# Varying an antibody against a BACON domain-containing protein

The target is a BACON domain-containing protein from Bacteroidota, possibly a single domain of it. Its site combines a stretch of β-strands with nearby loop and helical residues, and the binder is an antibody Fv.

Target sequence: MKTIDYKLKINPKLKLLLYVLIIGLASSCKKEVGSPKPLPTPFSAVVEGGGSSFPAAGGKLNIVISAGADGWWITSSQPDWLTITRMYGSGDFKLPVTIKANTTGQARVLTINVNPTFNLPPVTFNINQD

Starting design: VH: QVQLQESGPGLVKPSETLSLTCTVSGFSISDSAVHWVRQAPGKGLEWLGVINGEDFKAYNTPFTSRLTISVDTSKNQFSLKLSSVTAADTAVYYCARGYDLALDHWGQGTLVTVSS VL: EIVLTQSPDFQSVTPKEKVTITCRASQSVSVNLHWYQQKPDQSPKLLIKHATELESGIPSRFSGSGSGTDFTLTINSLEAEDAATYYCQQSYSLPNTFGQGTKLEIK

Predicted structure:
Amino acid sequence: MKTIDYKLKINPKLKLLLYVLIIGLASSCKKEVGSPKPLPTPFSAVVEGGGSSFPAAGGKLNIVISAGADGWWITSSQPDWLTITRMYGSGDFKLPVTIKANTTGQARVLTINVNPTFNLPPVTFNINQD
Amino acid sequence: QVQLQESGPGLVKPSETLSLTCTVSGFSISDSAVHWVRQAPGKGLEWLGVINGEDFKAYNTPFTSRLTISVDTSKNQFSLKLSSVTAADTAVYYCARGYDLALDHWGQGTLVTVSS
Amino acid sequence: EIVLTQSPDFQSVTPKEKVTITCRASQSVSVNLHWYQQKPDQSPKLLIKHATELESGIPSRFSGSGSGTDFTLTINSLEAEDAATYYCQQSYSLPNTFGQGTKLEIK
Repeated sequence: MKTIDYKLKINPKLKLLLYVLIIGLASSCKKEVGSPKPLPTPFSAVVEGGGSSFPAAGGKLNIVISAGADGWWITSSQPDWLTITRMYGSGDFKLPVTIKANTTGQARVLTINVNPTFNLPPVTFNINQD
Repeated sequence: QVQLQESGPGLVKPSETLSLTCTVSGFSISDSAVHWVRQAPGKGLEWLGVINGEDFKAYNTPFTSRLTISVDTSKNQFSLKLSSVTAADTAVYYCARGYDLALDHWGQGTLVTVSS
Repeated sequence: EIVLTQSPDFQSVTPKEKVTITCRASQSVSVNLHWYQQKPDQSPKLLIKHATELESGIPSRFSGSGSGTDFTLTINSLEAEDAATYYCQQSYSLPNTFGQGTKLEIK
């Protein structure tokens, strides 16, 4: 199964261990998940370097997503103020985000959500921009 | 310029597998999402699923056991397979590009009729 | 799953009138709500993204408003070419969902 093998891209011993440790459940793809609900893996996300404030000229940040085998997608309160080239993904990922210039003359605030699959809670980042 | 075009057989027998291809150009298939949406005759739009890159897939709940969406990056092609079809699966099938989560470009659609 | 309920299901309107179509979400979708136009025998076309952003090439008579659960598509001065079915779509949650559609006809 190409898609499952690609996502799991691991040696057969580790793949077998995952099945033995996960009783009655499997992760994403269809062929091997015929019955039970998949179990989530641990999920977290952080802004690299911890920054939450940006100048009016804008800037760049990376969101470091630790998702294991989980899928995720990105939403924002102000999508037009951002450039995010990948809105859906899975597993661990360093997501580049560009904050566009603020030409309004007034400070502004936006949120970025990293939304995991399996009904896990989203991680929300509040970004302040001059 | 972004383009998407669906192709596949227009007639599929009940209990068989419906198989469609979406050929795309004008955008990076590793960075953009592709969605599949269908529309039964005279009915509304029904979201089927999304694929982004080679790893991310999600399906609408009623289809999780029957639907497979895949990508072949070397051919700029996305595929949809829907198994065990019935007359209820008769619809126009669209592929569409997701950009900033909106479906900003759509293929022309292809009608698939499920009939004996 | 987030259910989107559009109102009205159908409306017959006179050219030059203002038309308002609503979309109510069963739970908040923030601003991740998009509007599409579908003319007979055509593919849907994106009109408004993220509740309020007019897509490039769409006439300025179209506008969108709302956030959270209540959204509105407005056509300020209806043209004959605007006869179509209109759909809202949320992208806040998986699965994505569409409203049931609103059909506009010209009187």

Binder residues carry H: for the heavy chain or L: for the light chain, and unprefixed residues belong to the target. Numbering is sequential along each chain. All structures and binding changes here are computed predictions, not measurements.

At the start, H:Ala33, H:Val50, H:Asn52, H:Phe56, H:Leu101 and L:Leu94 surround the target's Tyr88. The light chain also meets Trp73, Thr75, Ser77, Pro79 and Asp80.

## 1. H:Asp100Ile

Problem: Is H:Asp100Ile worth synthesizing for tighter binding?

Solution: Likely yes, as predicted binding improves. In CDR-H3, aspartate only grazes Met87, whereas isoleucine packs against Pro79 and Met87, nonpolar neighbours that probably suit it better than they suit a charge. The pose shifts, adding hydrogen bonds from H:Asn52 to Arg86 and L:His50 to Asp80 while losing light-chain packing at Thr75 and Ser77. This becomes the best design so far.

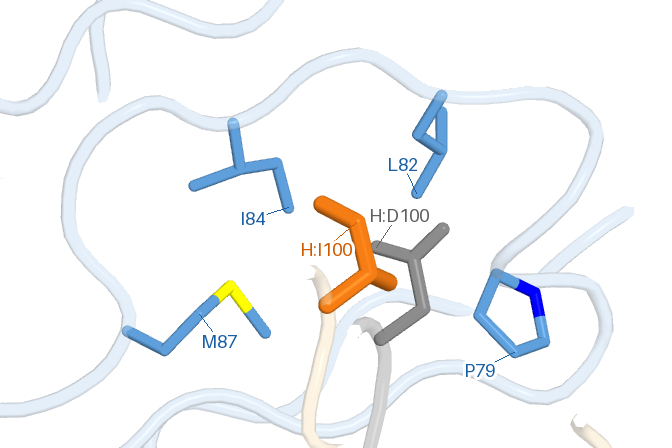
H:Asp100Ile near Pro79 and Met87, with the old side chain gray, the new one orange and target residues blue. Throughout, dashed lines are the polar contacts of just the one model drawn; the text goes by what most predictions agree on, which may be fewer bonds.

## 2. H:Ala58Val

Problem: In which direction does H:Ala58Val move binding?

Solution: Downward, in the prediction. This CDR-H2 alanine rests against Tyr6, while valine merely brushes Thr117. As the binder shifts, H:Glu54 gains a salt bridge to Arg86 and the light-chain packing returns, but H:Asn52 and H:Asp55 lose their bonds to Arg86, and H:Asn52 its packing against Tyr88. These losses may outweigh the gains. Alanine stays.

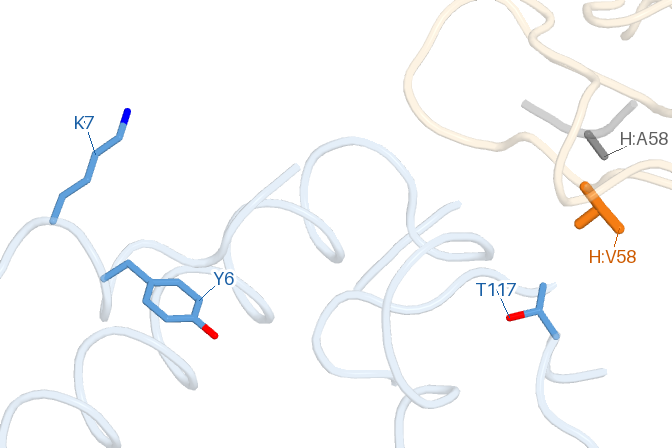
H:Ala58Val with Tyr6, Lys7 and Thr117.

## 3. H:Phe56Ser and H:Ala58Tyr

Problem: Does combining H:Phe56Ser with H:Ala58Tyr help or harm binding?

Solution: It harms predicted binding greatly, and neither mutation is kept. In CDR-H2, H:Phe56 covers Gly71, Tyr88 and Gly89, and H:Ala58 touches Tyr6. Glycines leave backbone exposed for a flat ring to lie on, which serine probably cannot match. However, the variant has no reliable pose, and either mutation could contribute.

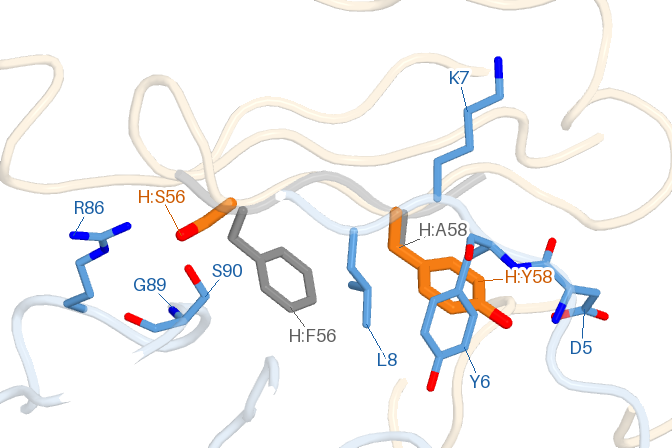
H:Phe56Ser and H:Ala58Tyr laid onto the earlier pose, near Tyr6, Arg86 and Gly89.

## 4. H:Asp55Tyr and L:Asn32Gln

Problem: How do H:Asp55Tyr and L:Asn32Gln alter recognition of the target?

Solution: Predicted recognition worsens sharply, so both are dropped. H:Asp55 in CDR-H2 makes a salt bridge with Arg86 and a backbone hydrogen bond to Ser90. L:Asn32 in CDR-L1 only skims Thr75, Ser76 and Pro79. Neutral tyrosine cannot keep the salt bridge, a plausible cost, although the new contacts are uncertain.

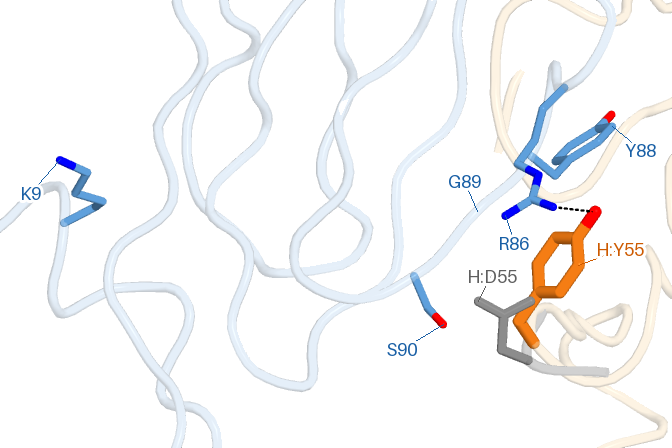
H:Asp55Tyr with Arg86, Tyr88 and Ser90.

## 5. H:Asp55Glu and L:Ser30Val

Problem: With H:Asp55Glu and L:Ser30Val, how would the binder fare against the best design so far?

Solution: Likely far worse, and neither is adopted. Glutamate keeps the charge but adds a carbon, so the fit to Arg86 and Ser90 may depend on length too. Valine could also be responsible, replacing a CDR-L1 serine that lightly touches Ser76 and Ser77. No dependable pose emerges to settle this.

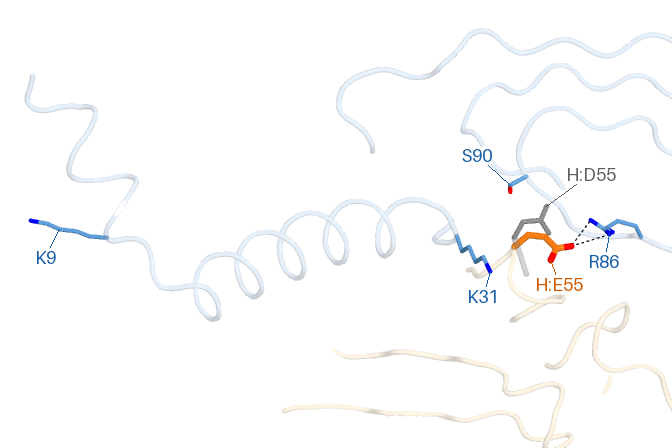
H:Asp55Glu with Lys9, Lys31, Arg86 and Ser90.

## 6. H:Asp31Gly and L:Asn32Gly

Problem: Summarise the binding consequence of H:Asp31Gly with L:Asn32Gly.

Solution: Computed binding is greatly reduced, and the pair is set aside. H:Asp31 in CDR-H1 lies against Thr85, while L:Asn32 has only glancing contacts. Glycine removes both side chains and may loosen both loops, though the model cannot place this variant with confidence.

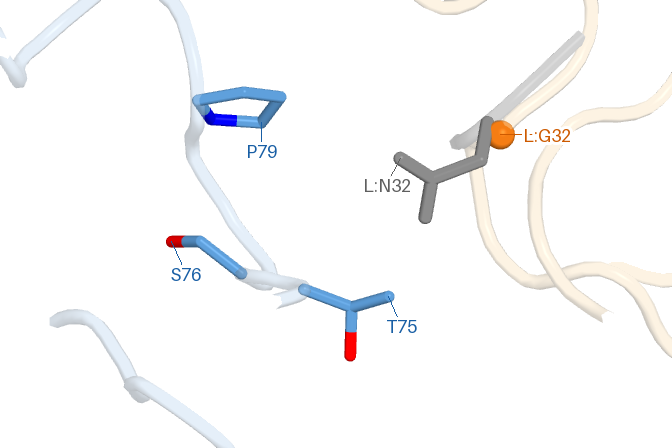
L:Asn32Gly laid onto the earlier pose, beside Thr75, Ser76 and Pro79.

## 7. H:Asp31Gly and H:Tyr59Ala

Problem: Is H:Asp31Gly with H:Tyr59Ala worth making for tighter binding?

Solution: No, it is predicted to bind far worse. The mutations remove side chains that meet Thr85 and, from CDR-H2, Lys7, and the resulting pose is uncertain. H:Asp31Gly is shared with variant 6, which casts suspicion on it without isolating its effect. Both original residues stay.

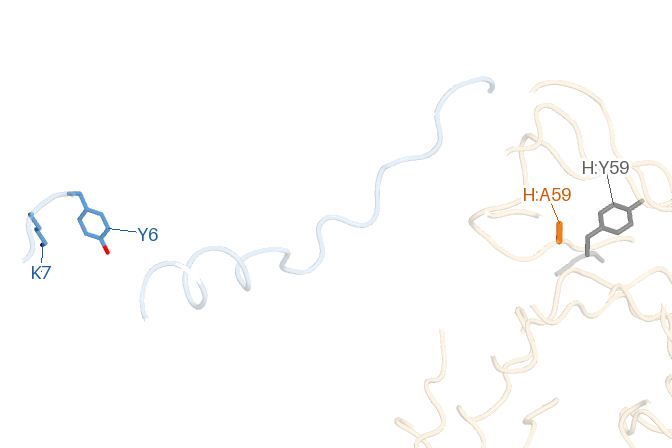
H:Tyr59Ala with Tyr6 and Lys7.

## 8. H:Asn52Leu

Problem: Which way does binding move with H:Asn52Leu?

Solution: Steeply downward, by the model's estimate. This CDR-H2 asparagine packs against Arg86 and Tyr88, makes a backbone hydrogen bond to Arg86, and bonds to the backbone of Tyr88. Leucine is similar in size but gives no trustworthy pose, suggesting that the position needs a precisely placed polar group. Asparagine stays.

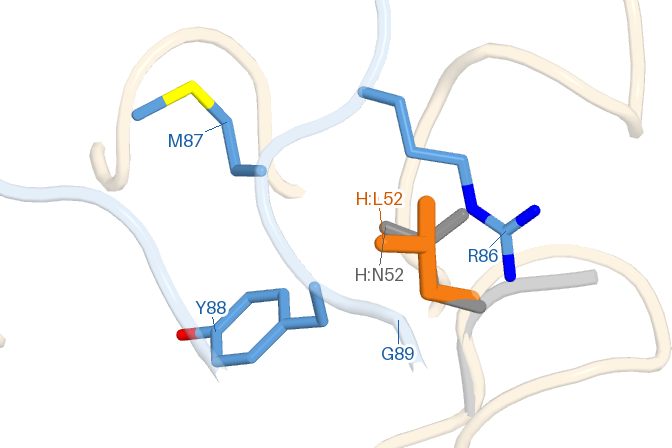
H:Asn52Leu laid onto the earlier pose, beside Arg86, Met87 and Tyr88.

## 9. H:Asn52Gly and H:Lys57Ser

Problem: Plainly, do H:Asn52Gly and H:Lys57Ser help or harm?

Solution: They harm modelled binding severely and are discarded. Glycine removes the amide that bonds to the Tyr88 backbone, whereas H:Lys57, also in CDR-H2, scarcely reaches Lys7. Variant 8 makes the lost asparagine the likelier cause, but this variant's contacts are unresolved.

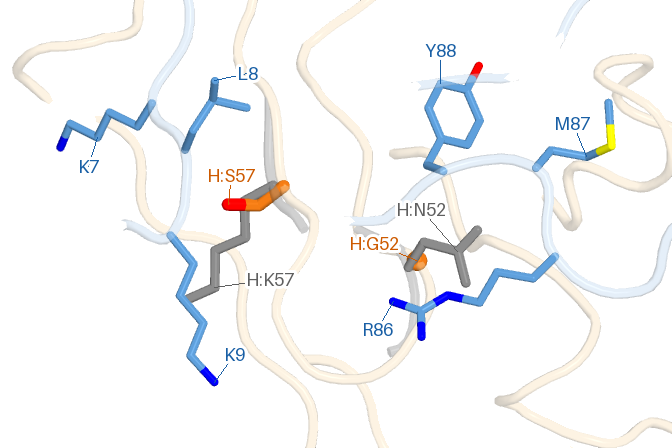
H:Asn52Gly and H:Lys57Ser laid onto the earlier pose, near Lys7, Arg86 and Tyr88.

## 10. H:Phe56Trp and L:Glu53Lys

Problem: What do H:Phe56Trp and L:Glu53Lys do to recognition?

Solution: It is predicted to become much worse, and neither is retained. L:Glu53 in CDR-L2 sits against the like-charged Asp80, so lysine looks attractive on paper. Tryptophan, however, may be too bulky for phenylalanine's place over Gly71, Tyr88 and Gly89. Without a reliable pose or separate variants, the two effects cannot be disentangled.

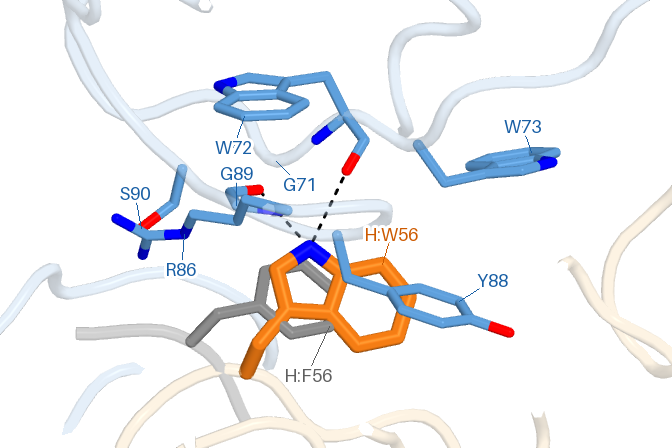
H:Phe56Trp with Gly71, Trp73, Tyr88 and Gly89.

## 11. H:Asp55Tyr and H:Ile100Leu

Problem: How would a binder carrying H:Asp55Tyr and H:Ile100Leu compare with the best design so far?

Solution: It is expected to fare far worse and is not kept. Leucine preserves the nonpolar character facing Pro79 and Met87, though with different branching. Tyrosine again removes the salt bridge to Arg86, perhaps the greater cost, but no convincing pose is available to check.

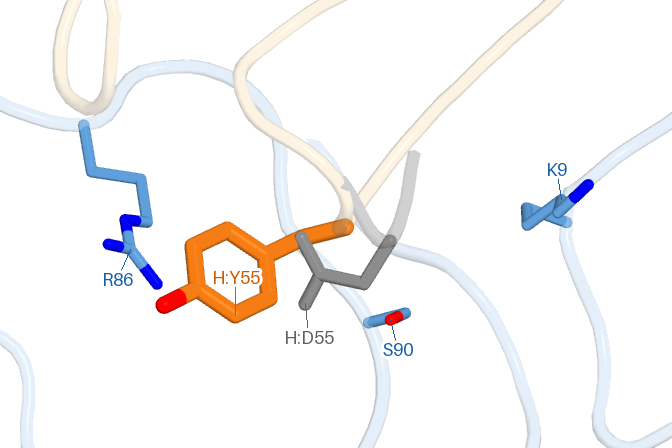
H:Asp55Tyr with Lys9, Arg86 and Ser90.

## 12. H:Ala58Tyr and H:Ile100Met

Problem: Sum up the effect of H:Ala58Tyr with H:Ile100Met.

Solution: Predicted binding is greatly enhanced. Methionine keeps Pro79 and Met87 and also reaches Leu82, Thr83 and Ile84, probably because its longer, flexible chain follows this largely nonpolar loop. H:Tyr58 gives up the Tyr6 contact and finds no stable partner, while the pose shifts and H:Phe56 gains Thr117.

The contacts point to methionine, though neither mutation is tested alone. Tyrosine's acceptability here also suggests that H:Phe56Ser is the liability in variant 3. Both mutations enter the best design so far.

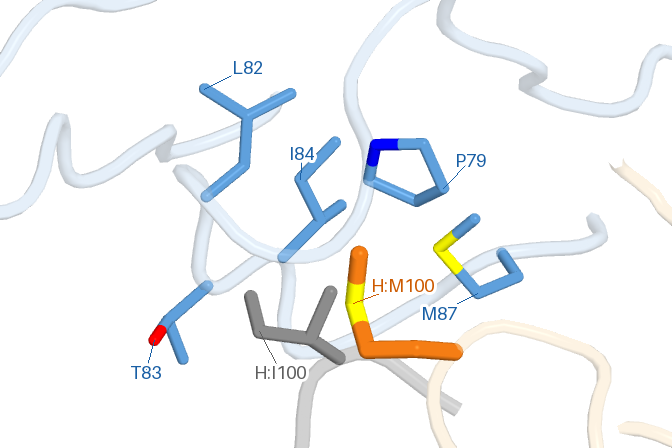
H:Ile100Met with Pro79, Leu82, Thr83, Ile84 and Met87.

## 13. H:Phe56Asn and L:Val31Gln

Problem: Do H:Phe56Asn and L:Val31Gln together merit synthesis for tighter binding?

Solution: No, predicted binding is far weaker. Polar amides replace the ring lying against Gly71, Tyr88, Gly89 and Thr117 and the CDR-L1 valine touching Pro79. Lost nonpolar packing is a reasonable explanation, although the variant cannot be positioned reliably. Neither mutation is kept.

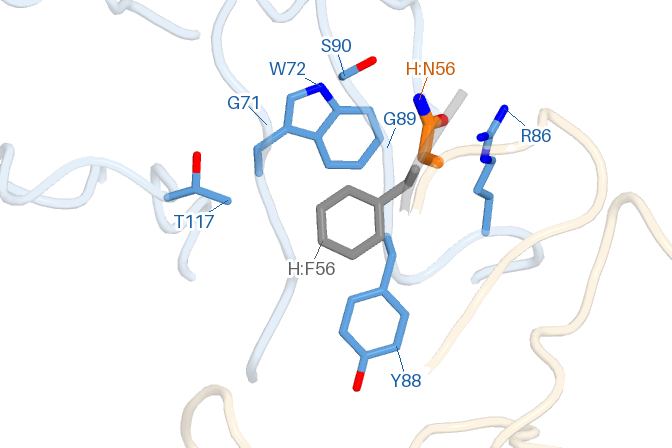
H:Phe56Asn laid onto the earlier pose, near Gly71, Tyr88, Gly89 and Thr117.

## 14. H:Asn52Glu and H:Gly98Thr

Problem: Give the direction of any binding change for H:Asn52Glu with H:Gly98Thr.

Solution: Strongly downward in the prediction, so both are dropped. Glutamate keeps the hydrogen bonds to Arg86 and Tyr88, adds one to the Met87 backbone, and packs against Arg86 instead of Tyr88. Neither glycine nor threonine at H:98 in CDR-H3 steadily contacts the target. The pose shifts and H:Asp31 leaves Thr85. Burying a charge or crowding CDR-H3 might be costly, but the contacts alone do not explain so large a fall.

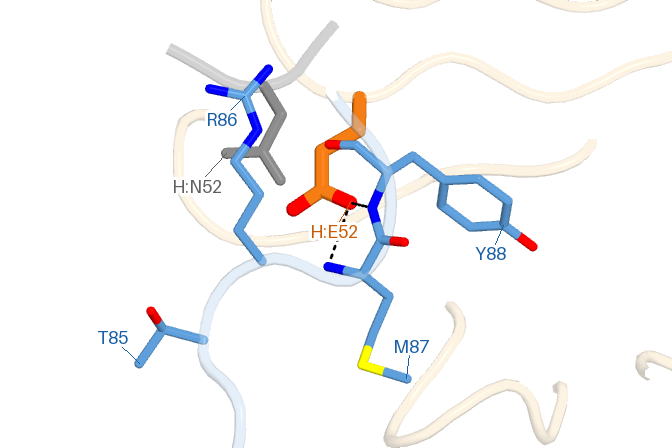
H:Asn52Glu with Thr85, Arg86, Met87 and Tyr88.

## 15. L:Tyr92Gln and L:Ser93Asn

Problem: Do L:Tyr92Gln and L:Ser93Asn help or harm binding?

Solution: They help, according to the model. In CDR-L3, glutamine preserves the backbone hydrogen bond to Trp73 and adds packing against Thr75, which may suit a slimmer, polar side chain. Asparagine, like serine, only brushes Trp73, and H:Asp31 loses its Thr85 contact. The gain belongs to the pair, and both join the best design so far.

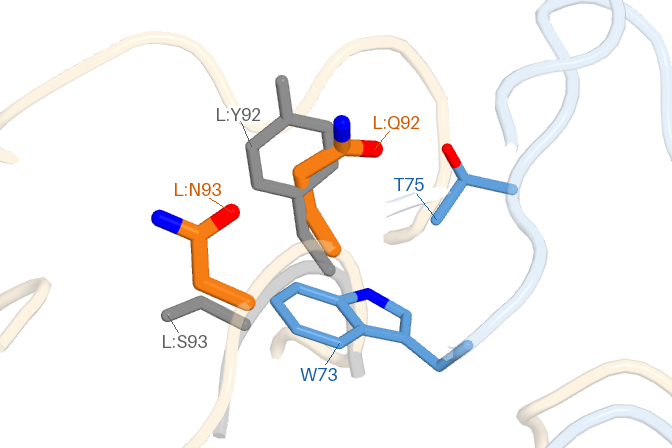
L:Tyr92Gln and L:Ser93Asn with Trp73 and Thr75.

## 16. L:Ser91Arg

Problem: How does L:Ser91Arg alter recognition?

Solution: Modelled recognition worsens greatly. This CDR-L3 serine has no lasting target contact, and arginine gains a hydrogen bond to Tyr88, so the contacts do not account for the loss. Fitting a large, charged group beside the already enclosed Tyr88 may cost more than the bond returns. Serine stays.

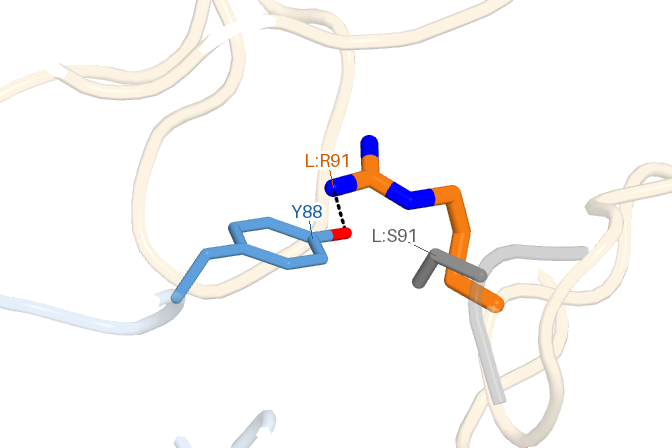
L:Ser91Arg with Tyr88.

## 17. H:Gly98Ser

Problem: Were the binder to carry H:Gly98Ser, how would it fare?

Solution: Likely on par with the best design so far. Glycine makes no steady contact and serine only grazes Tyr88. A small side chain seems tolerated without adding anything useful, so glycine stays.

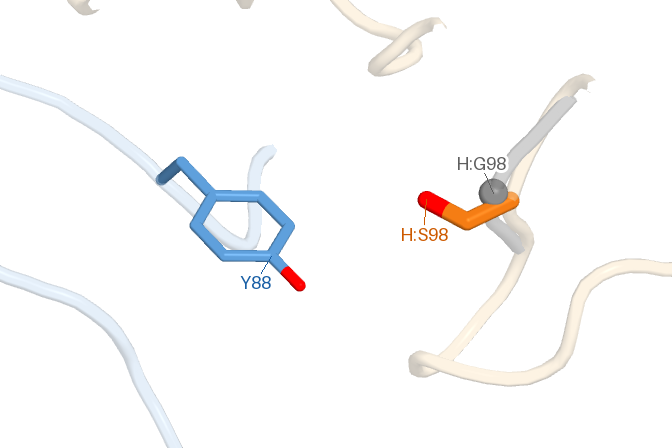
H:Gly98Ser beside Tyr88, with the old binder laid onto the new pose.

## What the target wants from a binder

The best design overall is variant 15, which has a confidently modelled interface and is predicted to bind far better than the start. Its net mutations are H:Ala58Tyr, H:Asp100Met, L:Tyr92Gln and L:Ser93Asn.

Final design: VH: QVQLQESGPGLVKPSETLSLTCTVSGFSISDSAVHWVRQAPGKGLEWLGVINGEDFKYYNTPFTSRLTISVDTSKNQFSLKLSSVTAADTAVYYCARGYMLALDHWGQGTLVTVSS VL: EIVLTQSPDFQSVTPKEKVTITCRASQSVSVNLHWYQQKPDQSPKLLIKHATELESGIPSRFSGSGSGTDFTLTINSLEAEDAATYYCQQSQNLPNTFGQGTKLEIK

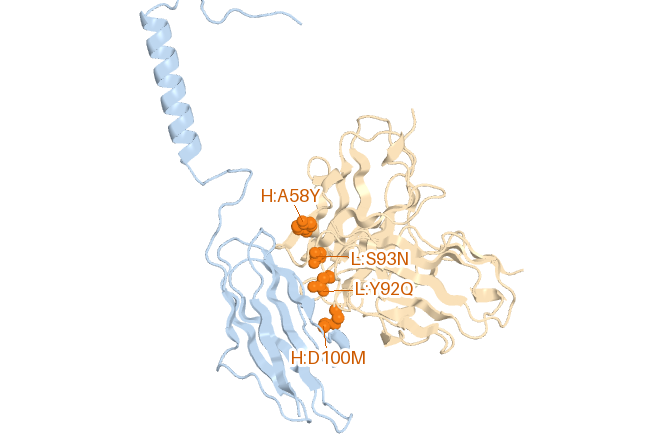
The final complex, with the target pale blue, the binder pale orange and side chains that differ from the start as orange spheres.

The predictions favor enclosing Tyr88 with H:Ala33, H:His35, H:Val50, H:Leu101 and L:Leu94, together with a small neutral amide at H:52 and a phenyl ring at H:56. They favor a short acid at H:55 for Arg86 and Ser90, and a nonpolar side chain at H:100, with methionine reaching most widely between Pro79 and Met87. On the light chain, L:Val31 meets Pro79, L:His50 bonds to Asp80, and L:Gln92 engages Trp73 and Thr75.

The predictions argue against replacing H:Asn52, or placing valine at H:58 or arginine at L:91. On evidence from paired mutations only, they also disfavor changing H:Asp55 or H:Phe56, even conservatively, and trimming contacting loop residues to glycine. Overall, they favor broader packing that leaves the CDR-H2 contacts with Arg86 and Tyr88 intact.